Substitutions in a nanobody directed at a MutS-like domain

The target was a DNA mismatch repair protein MutS-like N-terminal domain-containing protein from Bacteroidales.

Target sequence: METNNQNQEKSLLESYNWMKSKHPDAVFLFRSGDSYEAYKGDAERIGHTLSIGVSKESVGDMGTIPVVSFPMADLDVNLPKLIRKGLRVAICDKR

Starting nanobody (VHH), numbered sequentially: QVQLVESGGGLVQAGGSLRLSCGASGTDVTLDDMGWYRQASGKQRELVASITSGGRIKYADSVKGRFTISRDNAKNTVYLQMNSLKPEDTAVYYCKAESWSGRVLRIYWGQGTQVTVSS

Co-folded model of the target and the binder:
């Protein structure tokens, strides 16, 4: 049984909402392919801190939300910047 | 790199029992919260049980009294004893663990183990 796109997106985003309720003070990075992505308020905070663009993207059934994305290879450079700004960062390797 | 490995799944008759185990591979990993989630075909992943490193436990209402979560901190292993199994418990069961290092939270998921409860 293959995961369809709708189920995969709901699983990721519902995990995000559940995790945010558990860790409200953390900004979340989710691995998506060869990139890390952040969503909603986390995207705004991360984009501002890293000086990278925040886009508005349609994400499953949540509608159009702010998204920040950067290559996985940039984590070693970006993560210290986030930490130095006092952010707590949650890194989710998958779904 | 930390990997979570589940074991103990399988096929069991209704009313039966299974014990799931989830061990973390990786040297010097300190795990804080560990837990079990499940996902039935075509449904959302839901919390089954969680346990903190200090021993605080939470269960989904649907499993209270039937399932027991426990952990062995020395082995970085979490267990789920599942008694009085029902067909509704059929799902892929995923282990999750969280680990803090300073201000960075790492969240790990296992690949899942199938539990099938037949009538």
């Amino acid at each position: 049984m293959e995961t369809n796109n709708q189920n995969q997106e709901k699983s990721l985003l519902e995990s995000y909402n559940w995790m945010k309720s558990k860790h409200p003070d953390a900004v979340f990075l989710f691995r998506s392919g060869d990139s890390y992505e952040a969503y909603k308020g986390d995207a705004e905070r991360i984009g501002h801190t890293l000086s990278i663009g925040v886009s508005k993207e349609s994400v499953g059934d949540m509608g159009t939300i702010p998204v920040v994305s950067f290559p996985m290879a940039d984590l070693d450079v970006n993560l210290p910047k986030l930490i130095r700004k006092g952010l707590r960062v949650a890194i989710c390797d998958k779904r | 790199q930390v990997q979570l490995v589940e074991s103990g799944g399988g096929l069991v008759q209704a009313g039966g029992s299974l014990r799931l185990s989830c061990g973390a591979s990786g040297t010097d990993v300190t795990l804080d919260d560990m837990g079990w989630y499940r996902q039935a075909s075509g449904k959302q992943r839901e919390l089954v049980a969680s346990i903190t490193s200090g021993g605080r436990i939470k269960y989904a209402d649907s499993v209270k009294g039937r399932f027991t979560i426990s952990r062995d901190n020395a082995k970085n292993t979490v267990y789920l004893q599942m008694n009085s199994l029902k067909p509704e418990d059929t799902a892929v069961y995923y282990c999750k663990a969280e680990s803090w290092s300073g201000r960075v939270l790492r969240i790990y998921w296992g690949q899942g183990t199938q539990v099938t409860v037949s009538s």

All structures and binding outcomes reported here were predicted by computation, and none came from an assay.

(1) On this prediction, K96N+V104I in the binder's CDR3 made binding stronger than in the starting design. K96 had placed a positive charge near target K22, whereas the neutral N96 only grazed it. I104 kept the valine's contacts with target L79, I83 and I91, and the pose shifted. Relief of repulsion or fuller hydrophobic packing could have explained the gain. Both substitutions were carried forward.

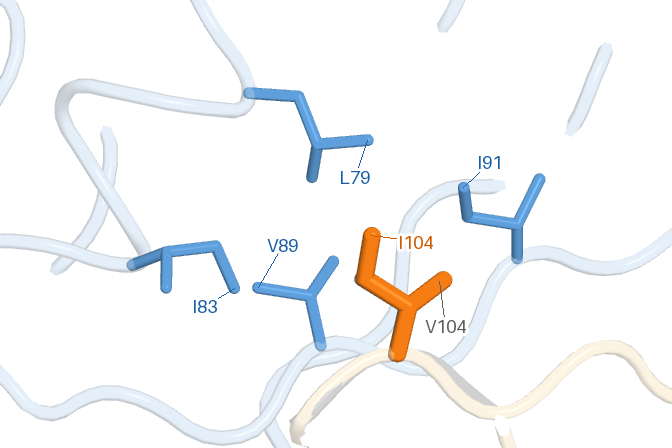
V104I beside target L79, I83, V89 and I91, with the old side chain in gray, the new one in orange and target residues in blue. Throughout, dashed lines are the polar contacts of just the one model drawn; the text counts only contacts that most of the models share.

(2) Carrying I104D, the binder was predicted to be weaker than the best design so far. Aspartate still met target L79 but lost I83 and I91, and binder R103 lost its packing against target G86. New contacts from binder R106 and I107 did not compensate, probably because a short, charged side chain suited this hydrophobic patch poorly.

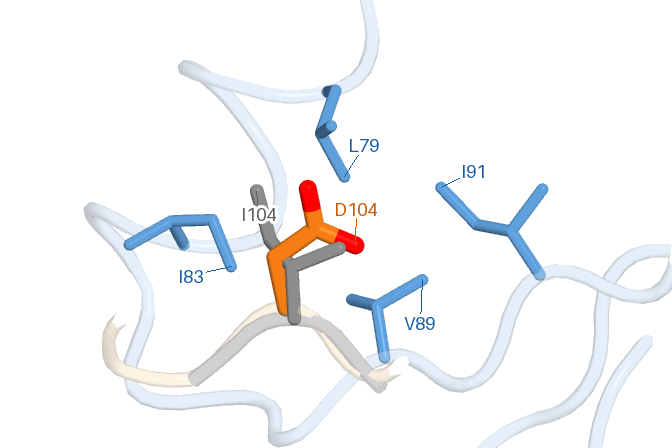
I104D with target L79, I83, V89 and I91.

(3) The binder with R103K+I107L was a weaker predicted hit than the best design so far. In CDR3, R103 had lain against target I83, G86 and R88 and hydrogen-bonded to the G86 backbone. Lysine kept only the I83 contact and a main-chain bond to target V89. L107 preserved the isoleucine's contacts with target F28, I91 and C92. The losses pointed to position 103, although neither substitution was tested alone.

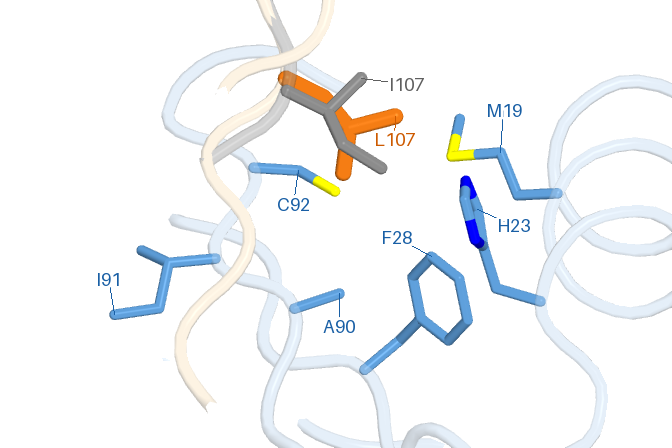
I107L with target M19, H23, F28, A90, I91 and C92.

(4) When R103Y was introduced, computed binding weakened. Like lysine, tyrosine retained target I83 and the backbone bond to V89 but gave up G86 and R88. Binder R106 gained packing against target I91. The rigid ring apparently could not reproduce the reach and hydrogen bonding of arginine.

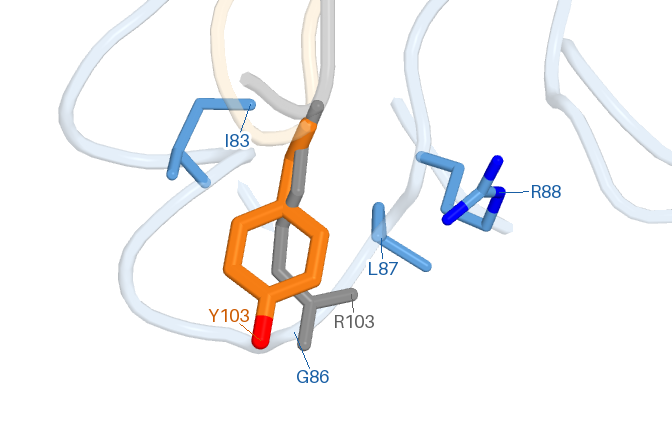
R103Y with target I83, G86, L87 and R88.

(5) On this prediction, N96D+I104L left binding about the same. D96 formed a salt bridge with target K22, while L104 held target L79 and I91 but lost I83. Binder R106 also paired with target D93, and binder W109 met target M19. Gains and losses may have cancelled, and the substitutions were not retained.

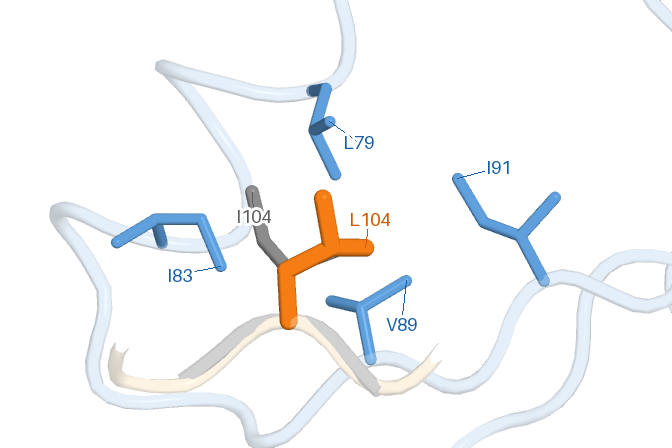
I104L with target L79, I83, V89 and I91.

(6) Carrying R103L, the binder was expected to bind more weakly than the best design so far. Leucine maintained packing against target I83 and R88 and the backbone bond to V89, but neither touched nor hydrogen-bonded to G86. This suggested that the polar tip of arginine contributed something that hydrocarbon alone could not.

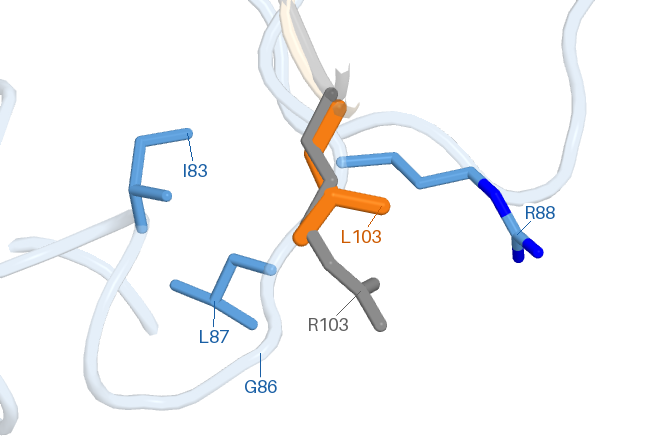
R103L with target I83, G86, L87 and R88.

(7) The binder with N96Y+R103P was predicted to be comparable to the best design so far. P103 lost target G86 and R88 but kept I83 and the backbone bond to V89, presumably through its carbonyl. Y96 rested against target W18, and binder D33 gained a salt bridge with target K22. These additions may have offset the loss of arginine. Neither substitution was kept.

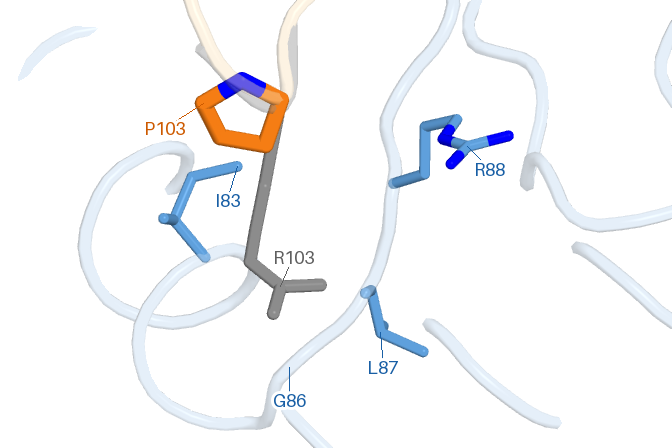
R103P with target I83, G86, L87 and R88.

(8) When I104M+I107A was introduced, predicted binding weakened sharply. The binder could not be placed reliably, so its new contacts were unknown. I104 had covered target L79, I83 and I91, and I107 had packed against target F28 and C92. A flexible methionine and a much smaller alanine may have loosened both hydrophobic anchors, but their effects could not be separated.

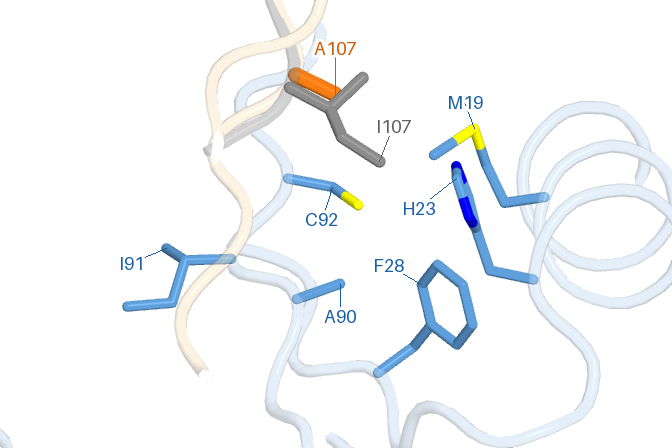
I107A with target M19, H23, F28, A90, I91 and C92.

(9) On this prediction, E98Y in CDR3 made binding weaker. Glutamate had formed a salt bridge with target K22 and a hydrogen bond with H23, whereas tyrosine only packed against H23. The bulky ring may have fitted poorly there, although this design did not distinguish added bulk from lost polar contacts.

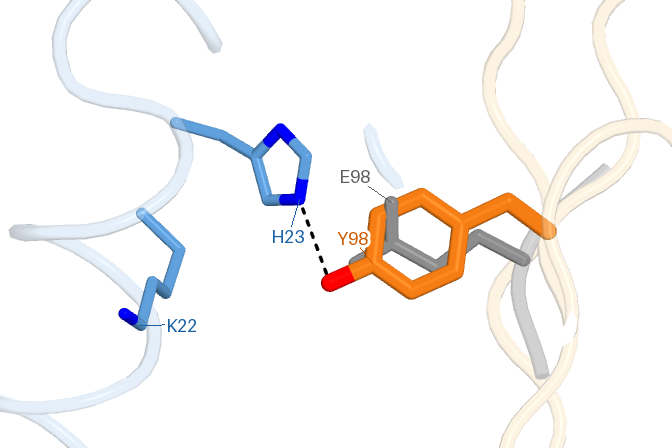
E98Y with target K22 and H23.

(10) Carrying D32Y in CDR1, the binder was predicted to be far stronger than the best design so far. Neither residue at this position made a consistent contact with the target. Binder I107 gained a main-chain hydrogen bond with target D93, so an indirect effect on CDR3 was possible, but the contacts did not explain the size of the gain. D32Y was carried forward.

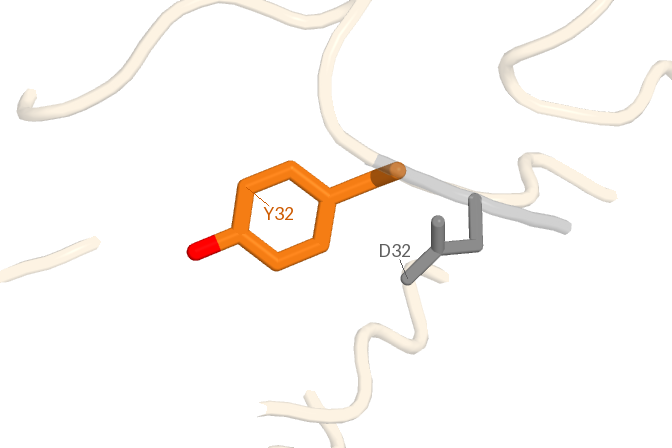
D32Y, with no target residue near enough to be drawn.

(11) The binder with R103F+L105P was a far weaker predicted hit, and no dependable model of the complex emerged. In CDR3, L105 had packed against target H23 and A90 and formed backbone bonds with V89 and I91, as in a pair of β-strands. Proline lacks an amide hydrogen and probably disrupted that pairing, while removal of R103 may have added to the loss.

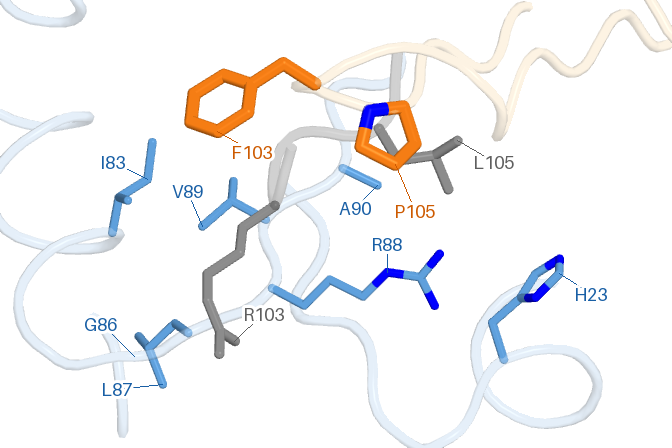
R103F+L105P with target H23, I83, G86, R88, V89 and A90.

(12) When I104Q+I107T was introduced, computed binding fell steeply. Q104 touched target L79 and I91 but lost I83. T107 kept target C92 and the backbone bond to I91 but lost F28 and the backbone bond to D93. A new hydrogen bond from binder N96 to target K22 was not enough to compensate. Polar side chains seemed ill suited to one or both of these hydrophobic sites.

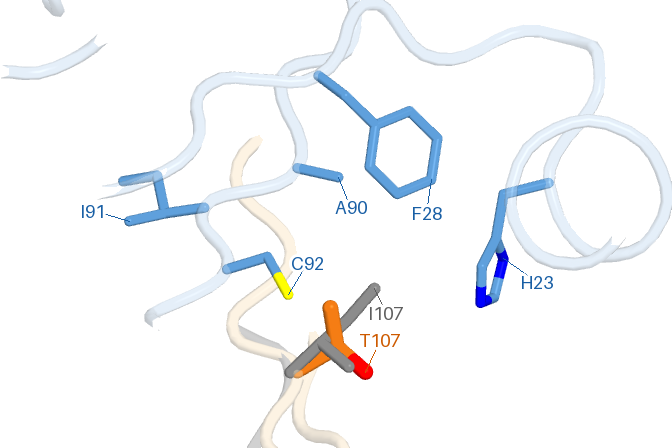
I107T with target H23, F28, A90, I91 and C92.

(13) On this prediction, D28S+E98Q made binding stronger. Position 28 in CDR1 had no persistent target contact before or after. Q98 gave up the salt bridge with target K22 and only brushed H23, while binder Y37 lost its bond to K22 and binder I107 left target F28. New hydrogen bonds linked binder R103 to the target L87 backbone, and binder Y108 and the I107 backbone to target R31. The salt bridge was thus dispensable here, although neither substitution could be credited alone. Both were carried forward.

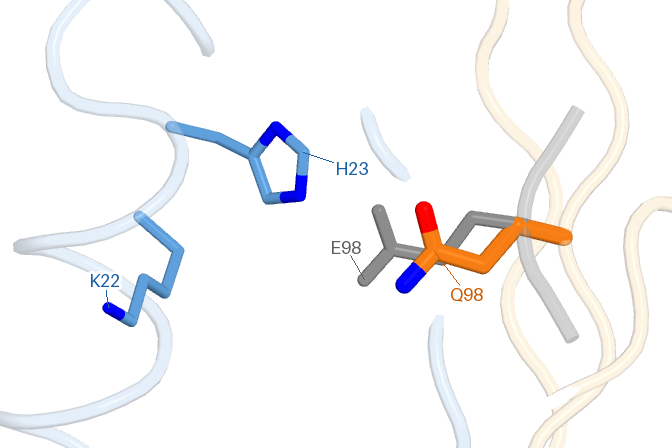
E98Q with target K22 and H23.

(14) Carrying R106I+Y108N in CDR3, the binder was predicted to be weaker than the best design so far. I106 packed against target I91, which arginine had only skimmed. Y108 had hydrogen-bonded to target R31 and lain against R31 and D93, both of which the shorter asparagine scarcely reached. Binder W109 also lost target R95. These losses probably outweighed the added packing.

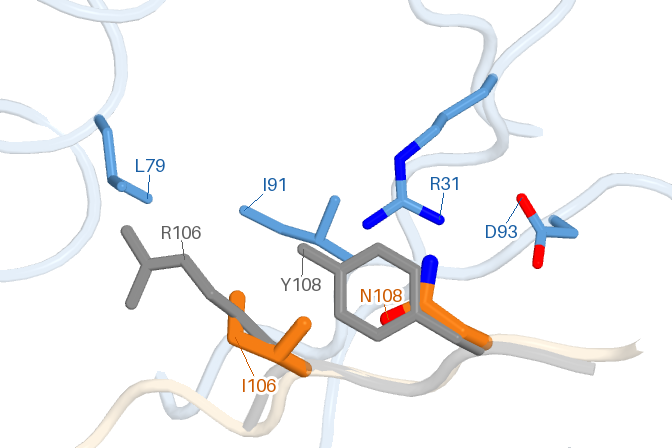
R106I+Y108N with target R31, L79, I91 and D93.

(15) The binder with R106L+I107Y was a far weaker hit in the model. L106 met target I91, and Y107 reached target M19 and H23 while keeping C92, but the bonds from its backbone to target R31 and D93 disappeared. Binder R45, R103 and I104 also lost contacts with target S15, L87 and I83, respectively. The large ring may have pushed CDR3 out of position.

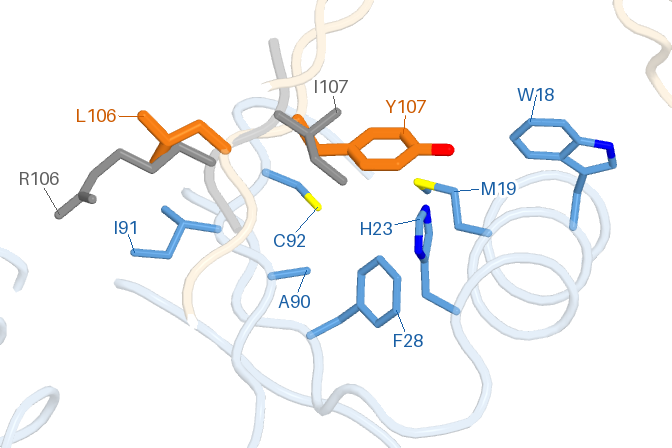
R106L+I107Y with target W18, M19, H23, F28, I91 and C92.

(16) When I107Y+Y108V was introduced, predicted binding weakened greatly. The pose shifted, and Y107 lay against target W18, M19, H23 and C92, again without its backbone bonds to R31 and D93. V108 made no lasting contact, and binder R103 and W109 lost hydrogen bonds to target L87 and D93, respectively. This was consistent with crowding at position 107, although removal of Y108 could also have contributed.

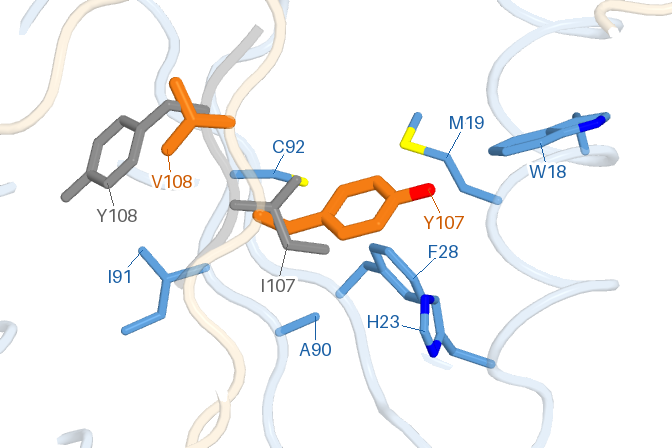
I107Y+Y108V with target W18, M19, H23, F28, I91 and C92.

(17) On this prediction, I104P+Y108S made binding far weaker, and the binder's placement was too uncertain for contacts to be assigned. Proline may have distorted the backbone beside target L79, I83 and I91, and serine was probably too small to replace the tyrosine against target R31 and D93.

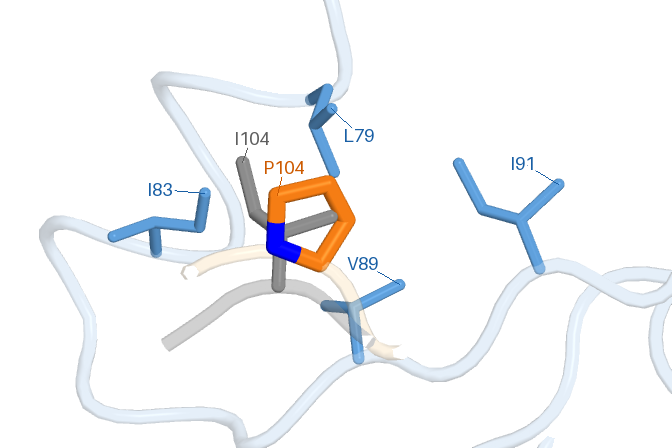
I104P with target L79, I83, V89 and I91.

(18) Carrying R106G+Y108W, the binder was expected to be weaker than the best design so far. Position 106 remained marginal to the interface. W108 packed against target R31 but lost the tyrosine's hydrogen bond to it and the contact with D93, and binder R103 lost its bond to target L87. The missing hydroxyl, the flexibility of glycine or both may have been responsible.

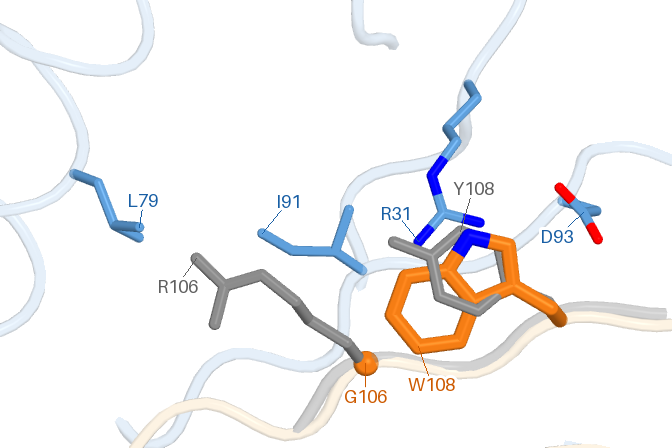
R106G+Y108W with target R31, L79, I91 and D93.

The best design overall was design 13, which carried D28S+D32Y+K96N+E98Q+V104I. It was predicted to bind far more strongly than the starting nanobody, and its interface was modelled with confidence.

Final sequence: QVQLVESGGGLVQAGGSLRLSCGASGTSVTLYDMGWYRQASGKQRELVASITSGGRIKYADSVKGRFTISRDNAKNTVYLQMNSLKPEDTAVYYCNAQSWSGRILRIYWGQGTQVTVSS

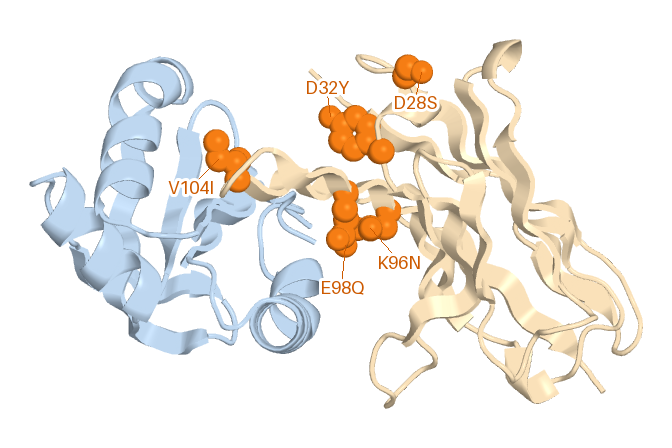
The whole final complex, with the target in pale blue, the binder in pale orange and side chains that differ from the start as orange spheres.

Taken together, the predictions favored a CDR3 whose backbone at positions 103, 105 and 107 paired with target V89, I91 and D93. Along this segment they favored arginine at 103 to reach the backbone of target G86 and L87, isoleucine at 104 to cover target L79, I83 and I91, and isoleucine at 107 against target C92. The best design also kept leucine at 105 against target H23 and A90, and tyrosine at 108, whose side chain both packed against and hydrogen-bonded to target R31. Binder W100 met target R88, and framework residues Y37, Q39, R45, W109 and G110 extended the interface over target E14, S15, W18, D93 and R95, although none of these positions was varied.

Outside this core, the predictions favored tyrosine at binder position 32, for reasons the contacts did not reveal, and neutral polar residues at 28, 96 and 98, each adopted as one of a pair. They disfavored aspartate at 104, tyrosine at 98, and leucine or tyrosine at 103. On the evidence of paired substitutions only, they also disfavored proline at 104 or 105, glutamine or methionine at 104, a small, polar or aromatic residue at 107, and replacement of Y108.